User: A lone histidine stands among leucines and acidic residues on a helical patch of the bifunctional 2-keto-4-hydroxyglutarate aldolase/2-keto-3-deoxy-6-phosphogluconate aldolase from Burkholderiales. That patch is the site for a nanobody.

Target: MKKIDTLHRLRTSRIVAVIRESNPDAAHRTALACIDGGIDCLEIAMTTPCGLDVVESLALLGGGLTIGAGTVLDAPTARSAIQMGASFVASPVVNADVVRMCSRYGVVSMPGTFTPTEVVTALEAGADIVRIFPAASLGPQHLAHLISAFPQAVFMPGGGAGLATLRDWLVPGVIAVAVGADLTTHMGDDYGAVTTRARQLMAAAKETTGRVYLLDNRNRNPGSARSAVSCQP

Starting nanobody: QVQLVESGGGLVQPGGSLRLSCAASGSINSNSLFGWYRQAPGEQRESVASMFDASFKNYADSVKGRFTISRDNAKNTVALQMNSLKPEDTAVYYCHAKKRVGGEILEYWGQGTQVTVSS

Predicted structure:
């Protein structure tokens, strides 16, 4: 799958399910429960035992799924995830070697950032998406300031985001929201509850995306097209 | 190179059981997704069951609780245990495998085995 196709799927879905489990059986069952709820973008945290095998099996499933690896901290792990069929690689930090590995193989990179300096570092490394992590510690208003300062960046908040706050995160400049504990860990082994929450998240994302599109469309009307500001001596 | 050979099809009465087996030849390892598909006359081929390993198994809603997929990696075989068979289960059943090779997904199909459920 080409990088541009992965970016289109992320933007269409607006939700990335982050799966972090204590064993591969739980990871598979959680992933399938999310898929049953309509989530089609999944990130397997490499803290999950046998996480690379989970990436491989989900990537082979096909059916319009977009499978990535998360918590990737070095280039060898990124290469292994790509080999297993990962379409994106996410990290809690900016590691230039991870971003370069993704670029070499045409895979979407998502280095994690928190401060403006880290955002610039990610952009200079060639990141496709700038993750905000942990998003809940930063807050949606601070993210709005980062978006204003870096209009060239494509953001994805993660860490503490969930159904109750989704609307605050899905603003112009954000491609998707990474949801972990609110979707998975808080449900325990109740996979029916995971499926229900996945449906709720997808419905909320669709509703919120419609509102954002309306606001963005007003700014793009021909009458609002920029009178270029002239720089005059 | 992979060849898939099905066996175990036949005629059975409603409520009966059959066990399909699929022997894979060539170099299939633990990185393959195996499945069973079926096609009734005049219908499209549909997925029945698939598995990657013991922790990753999928079933069509119409067969859940009645069919069980299993795999023996040492013998490179996949089986489908079909219980409580119904006339609507009548179809040609195909063994299927997917694997990733060099950045591409390759698919392999068996020739199929007939399952007929009728009195």
């Amino acid at each position: 799958m080409k990088k541009i196709d992965t970016l289109h799927r992320l933007r269409t879905s607006r939700i990335v399910a982050v799966i972090r489990e204590s064993n591969p059986d739980a990871a598979h069952r959680t992933a399938l429960a999310c898929i049953d709820g309509g989530i089609d973008c999944l990130e397997i945290a490499m803290t999950t035992p046998c996480g690379l095998d989970v990436v491989e099996s989900l990537a082979l499933l096909g059916g319009g799924l977009t499978i990535g690896a998360g918590t990737v901290l070095d280039a060898p792990t990124a290469r292994s995830a790509i080999q297993m069929g990962a379409s994106f690689v996410a990290s809690p930090v900016v590691n230039a070697d991870v971003v370069r590995m993704c670029s070499r193989y045409g895979v979407v990179s998502m280095p994690g950032t928190f401060t403006p300096t880290e955002v610039v570092t990610a952009l200079e490394a060639g990141a496709d998406i700038v993750r905000i992590f942990p998003a809940a510690s930063l807050g949606p208003q601070h993210l709005a300031h980062l978006i204003s300062a870096f209009p060239q960046a494509v953001f994805m908040p993660g860490g503490g985001a969930g159904l109750a706050t989704l609307r605050d995160w899905l603003v112009p400049g954000v491609i998707a929201v990474a949801v972990g504990a609110d979707l998975t860990t808080h449900m325990g082994d109740d996979y029916g509850a995971v499926t229900t929450r996945a449906r709720q998240l997808m419905a909320a994302a669709k509703e919120t995306t419609g509102r954002v599109y309306l606001l963005d469309n007003r700014n793009r009307n021909p009458g609002s097209a920029r009178s270029a500001v002239s720089c005059q001596p | 190179q992979v060849q898939l050979v099905e066996s175990g099809g036949g005629l059975v009465q409603p409520g009966g059981s059959l066990r399909l087996s699929c022997a894979a030849s060539g170099s299939i390892n633990s990185n393959s997704l195996f499945g069973w598909y079926r096609q009734a006359p005049g219908e499209q081929r549909e997925s029945v069951a698939s598995m990657f390993d013991a922790s990753f198994k999928n079933y069509a809603d119409s067969v859940k609780g009645r069919f069980t997929i299993s795999r023996d990696n040492a013998k490179n075989t996949v089986a489908l245990q079909m219980n409580s068979l119904k006339p609507e289960d009548t179809a040609v059943y195909y063994c299927h495998a997917k694997k990733r090779v060099g950045g591409e997904i390759l698919e392999y199909w068996g020739q199929g085995t007939q399952v007929t459920v009728s009195s």

How are mutations judged?

Reply: Every effect comes from comparing modelled interfaces, so structures and outcomes alike are computed rather than measured. Each variant is compared with the baseline, the best design so far. Numbering is sequential along each chain, without an antibody scheme.

User: What does N31R do in the binder's CDR1?

Reply: It is a predicted gain and becomes the baseline. The asparagine only grazes target E56 and L60, whereas arginine forms salt bridges with target D53 and E56. Its length and positive charge probably suit this acidic pair.

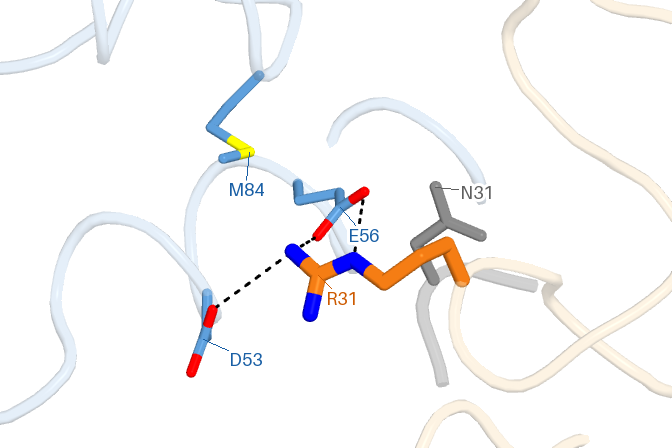
N31R near target D53, E56 and M84, with the old side chain gray, the new one orange and target residues blue. Each close-up shows one of several predicted models, with close polar atoms joined by dashes; only those that persist from model to model count as bonds in the text.

User: And L33M, in the same loop?

Reply: The model sees no real change, so L33 stays. Leucine rests against target L60 and L61, and methionine keeps both while also reaching target S57. Either flexible hydrophobic side chain seems adequate here.

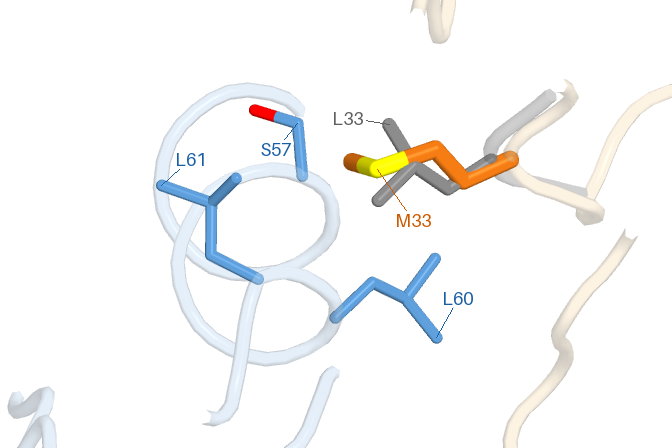
L33M with target S57, L60 and L61.

User: What about F52I in CDR2 with R100Y in CDR3?

Reply: The pair is computed to be strongly unfavorable and is dropped. In the baseline, binder F52 lies against target E56, S57 and L60, and binder R100 against target G85. The variant cannot be placed reliably on the target, so there are no new contacts to interpret, and neither mutation can be blamed alone.

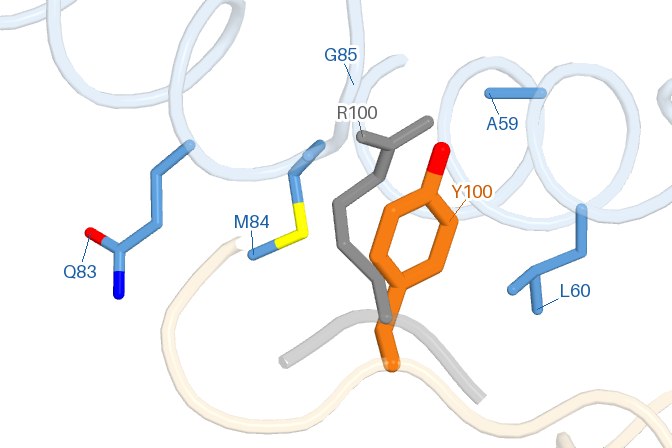
R100Y with target A59, L60, Q83, M84 and G85.

User: How does F56L fare in CDR2?

Reply: This variant is much more likely to bind, by the model, and is the new baseline. Leucine touches the same target residues as phenylalanine: H28, L32, S57, L58 and L61. Those contacts don't explain the gain, though a smaller side chain may settle better between the helices.

Elsewhere, binder R100 moves from target G85 to M84, hydrogen bonding to its backbone. Binder K98 loses a backbone hydrogen bond to target L61, and binder D53 comes near the like-charged target D25.

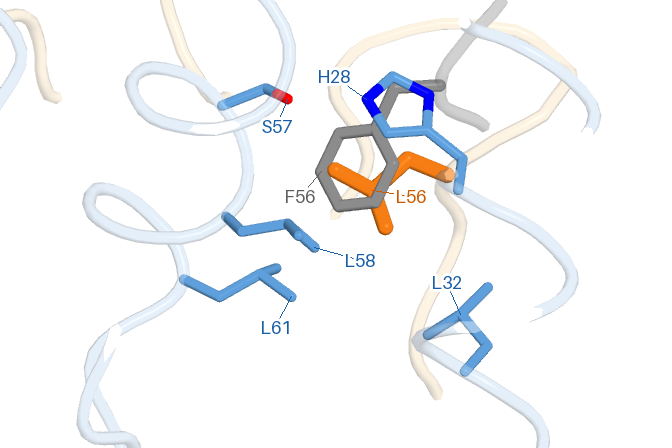
F56L among target H28, L32, S57, L58 and L61.

User: What happens next door with S55A?

Reply: That is a predicted loss, so serine stays. Binder S55 hydrogen bonds to target D25 and H28, while alanine, lacking the hydroxyl, only brushes D25. Binder L56 also loses touch with target L32 and S57. A few contacts appear elsewhere, but apparently do not replace this polar anchor.

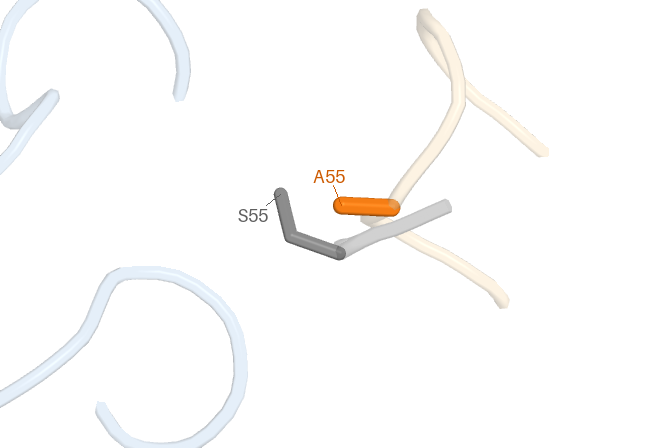
S55A, with the old binder laid onto the new pose and no target residue close enough to draw.

User: And K98I in CDR3?

Reply: The variant is less likely to bind, by the model, and K98 is kept. Lysine lies against target L60 and donates a hydrogen bond to its backbone. Isoleucine is shorter, has no side-chain donor and hardly reaches L60. The pose shifts, and binder S55 loses its hydrogen bond to target H28, suggesting that the lysine helps position the whole nanobody.

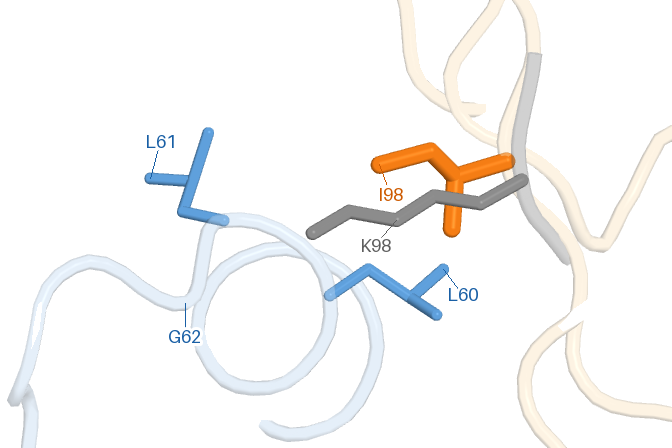
K98I with target L60, L61 and G62.

User: What do A54E and N58R do together in CDR2?

Reply: They are computed to be favorable, and both join the baseline. Neither original residue has a steady target contact. Binder R58 now lies against target L32 and L61, presumably through its long aliphatic stem, while binder E54 lightly touches target R29, as binder S55 does more firmly. Added packing and complementary charge could each help, but their shares cannot be separated.

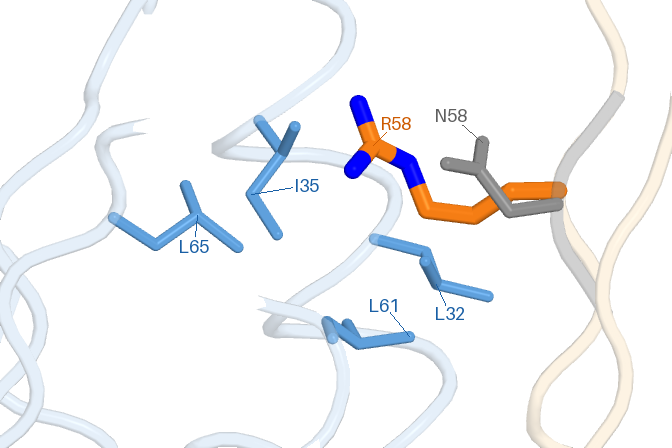
N58R with target L32, I35, L61 and L65.

User: Does V101L in CDR3 matter?

Reply: It is computed to be neutral, so V101 remains. Neither side chain contacts the target consistently, and the extra carbon seems to have nothing to meet.

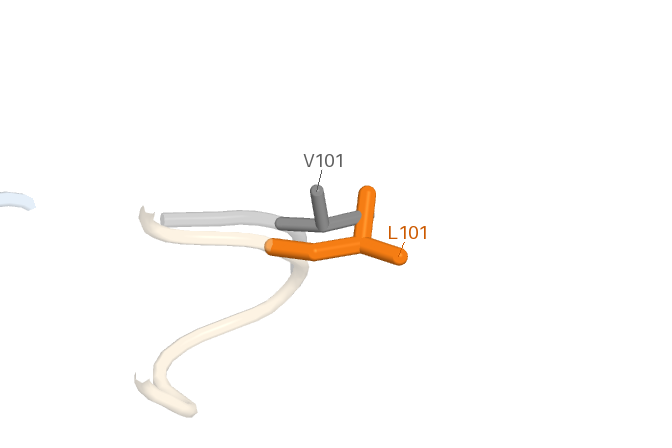
V101L, with no target residue near enough to show.

User: How about K57I in CDR2 plus E104I in CDR3?

Reply: The prediction is essentially unchanged, and neither is adopted. Binder position 57 just skims target L32 as lysine or isoleucine, and position 104 makes no lasting contact either way. Swapping these charges for hydrophobic groups creates no new packing.

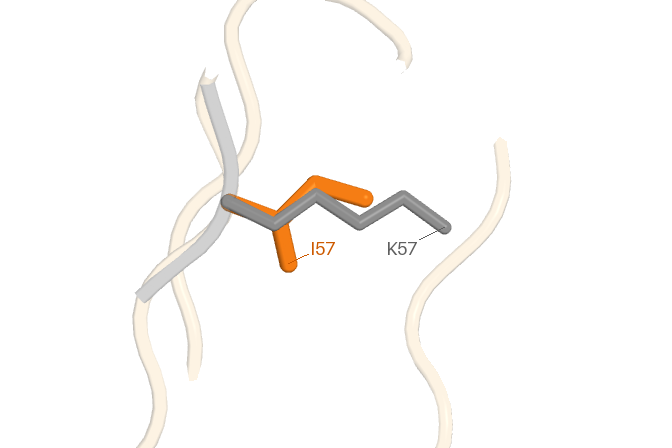
K57I, with no target residue within drawing range.

User: What comes of L56Q with R58M in CDR2?

Reply: A large predicted loss, so the baseline stands. Glutamine hydrogen bonds to target H28 and S57 but gives up leucine's contacts with target L32, L58 and L61. Methionine keeps arginine's contacts with target L32 and L61. Binder R31 and S55 also lose some packing. A polar amide among leucines is the likelier cause, although the mutations are not tested separately.

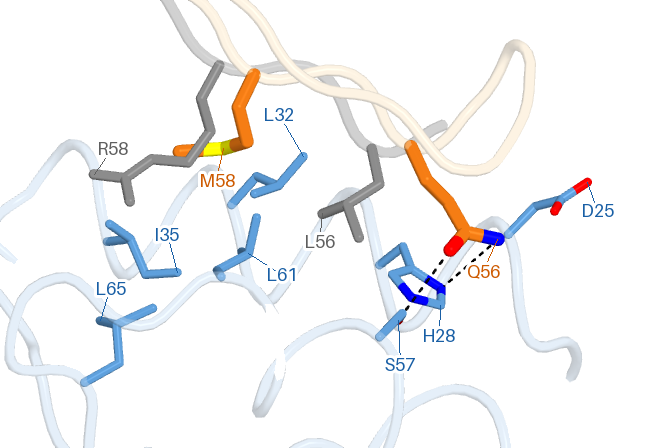
L56Q and R58M with target residues including H28, L32, S57 and L61.

User: And R31V in CDR1?

Reply: It is computed to be unfavorable, and arginine stays. Valine loses the salt bridges to target D53 and E56 and the hydrogen bond to that aspartate's backbone, leaving a faint touch on target L60. Binder F52 also comes away from L60. Like the original asparagine, valine is short and uncharged, which points to reach and charge as arginine's advantages.

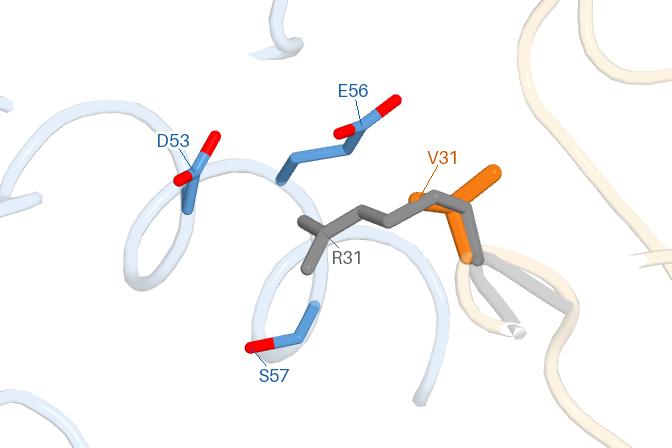
R31V with target D53, E56 and S57.

User: What about the binder's D53N in CDR2, with G102R in CDR3?

Reply: By the model, binding is about as likely as before, so neither is carried forward. Asparagine removes the like-charge pairing with target D25 and only grazes D25 and H28. Binder position 102 has no steady contact in either form. Binder R31 loses its packing and backbone hydrogen bond with target D53, so any relief of repulsion may be small or offset.

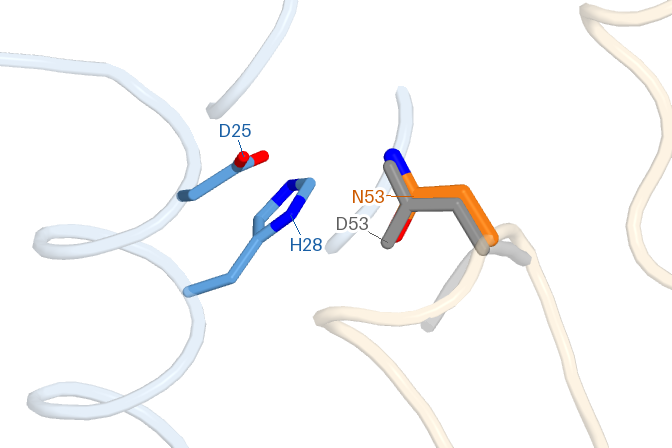
Binder D53N with target D25 and H28.

User: How does F52Y compare in CDR2?

Reply: There is no clear predicted gain or loss, and F52 is retained. Both rings lie against target S57 and L60, and the added hydroxyl finds no hydrogen bond on the target. Binder R31 again loses its packing and backbone bond with target D53 but keeps its salt bridges, hinting that those matter more.

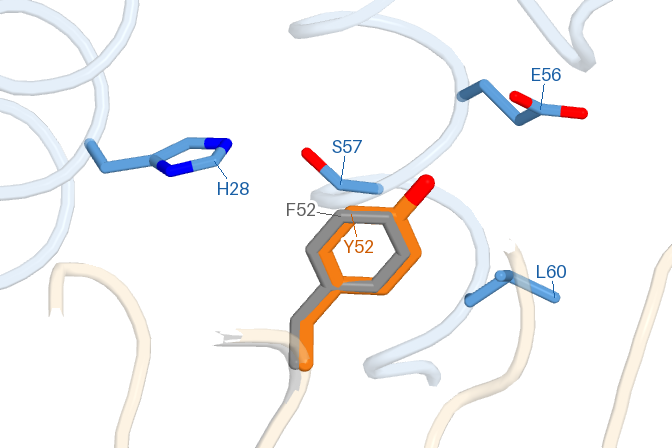
F52Y with target H28, E56, S57 and L60.

User: And L33F in CDR1?

Reply: This one is less likely to bind, by the model, so L33 stays. Phenylalanine still meets target L60 and L61, but binder F52 loses L60 and binder L56 loses L61, even as binder K98 gains a hydrogen bond to the L61 backbone. Since methionine is tolerated here, the rigid ring may be crowding out its neighbors.

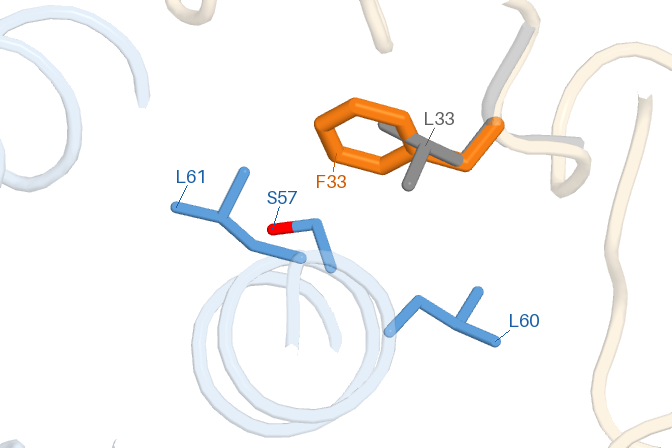
L33F with target S57, L60 and L61.

User: Which design is best overall?

Reply: The one carrying N31R, A54E, F56L and N58R. It is a large predicted gain over the start, with a confidently modelled interface.

Final nanobody: QVQLVESGGGLVQPGGSLRLSCAASGSINSRSLFGWYRQAPGEQRESVASMFDESLKRYADSVKGRFTISRDNAKNTVALQMNSLKPEDTAVYYCHAKKRVGGEILEYWGQGTQVTVSS

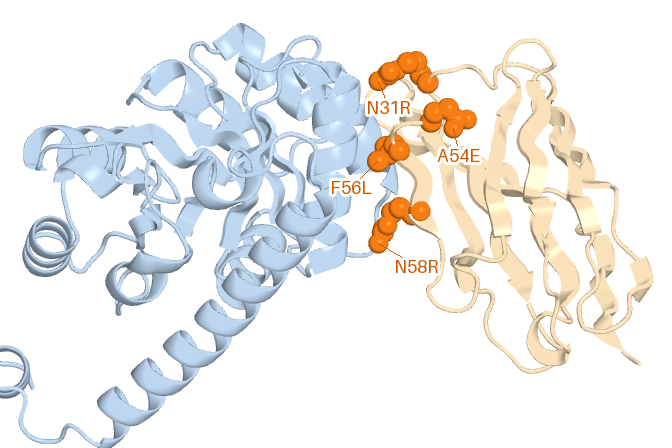
The final complex, with the target pale blue, the binder pale orange and the side chains that differ from the start as orange spheres.

User: What does this target want from a binder?

Reply: The predictions favor a hydrophobic center with polar anchors around it. At binder position 56 they prefer leucine, set between target H28 and the leucines L32, L58 and L61. Leucine or methionine at binder 33 and phenylalanine or tyrosine at binder 52 cover target L60.

Around that center, they favor binder R31 for target D53 and E56, the hydroxyl of binder S55 for target D25 and H28, and binder K98 for the target L60 backbone. Binder E54 and R58 are supported as a pair, and binder R100 reaches target M84, though its own contribution is not isolated.

They disfavor short uncharged residues at binder 31, a phenyl ring at 33 or 56, and removing the hydrogen bonding groups at 55 or 98. The pairs F52I with R100Y and L56Q with R58M fare especially poorly in the model, while the mutations at binder 53, 57, 101, 102 and 104 offer no predicted benefit.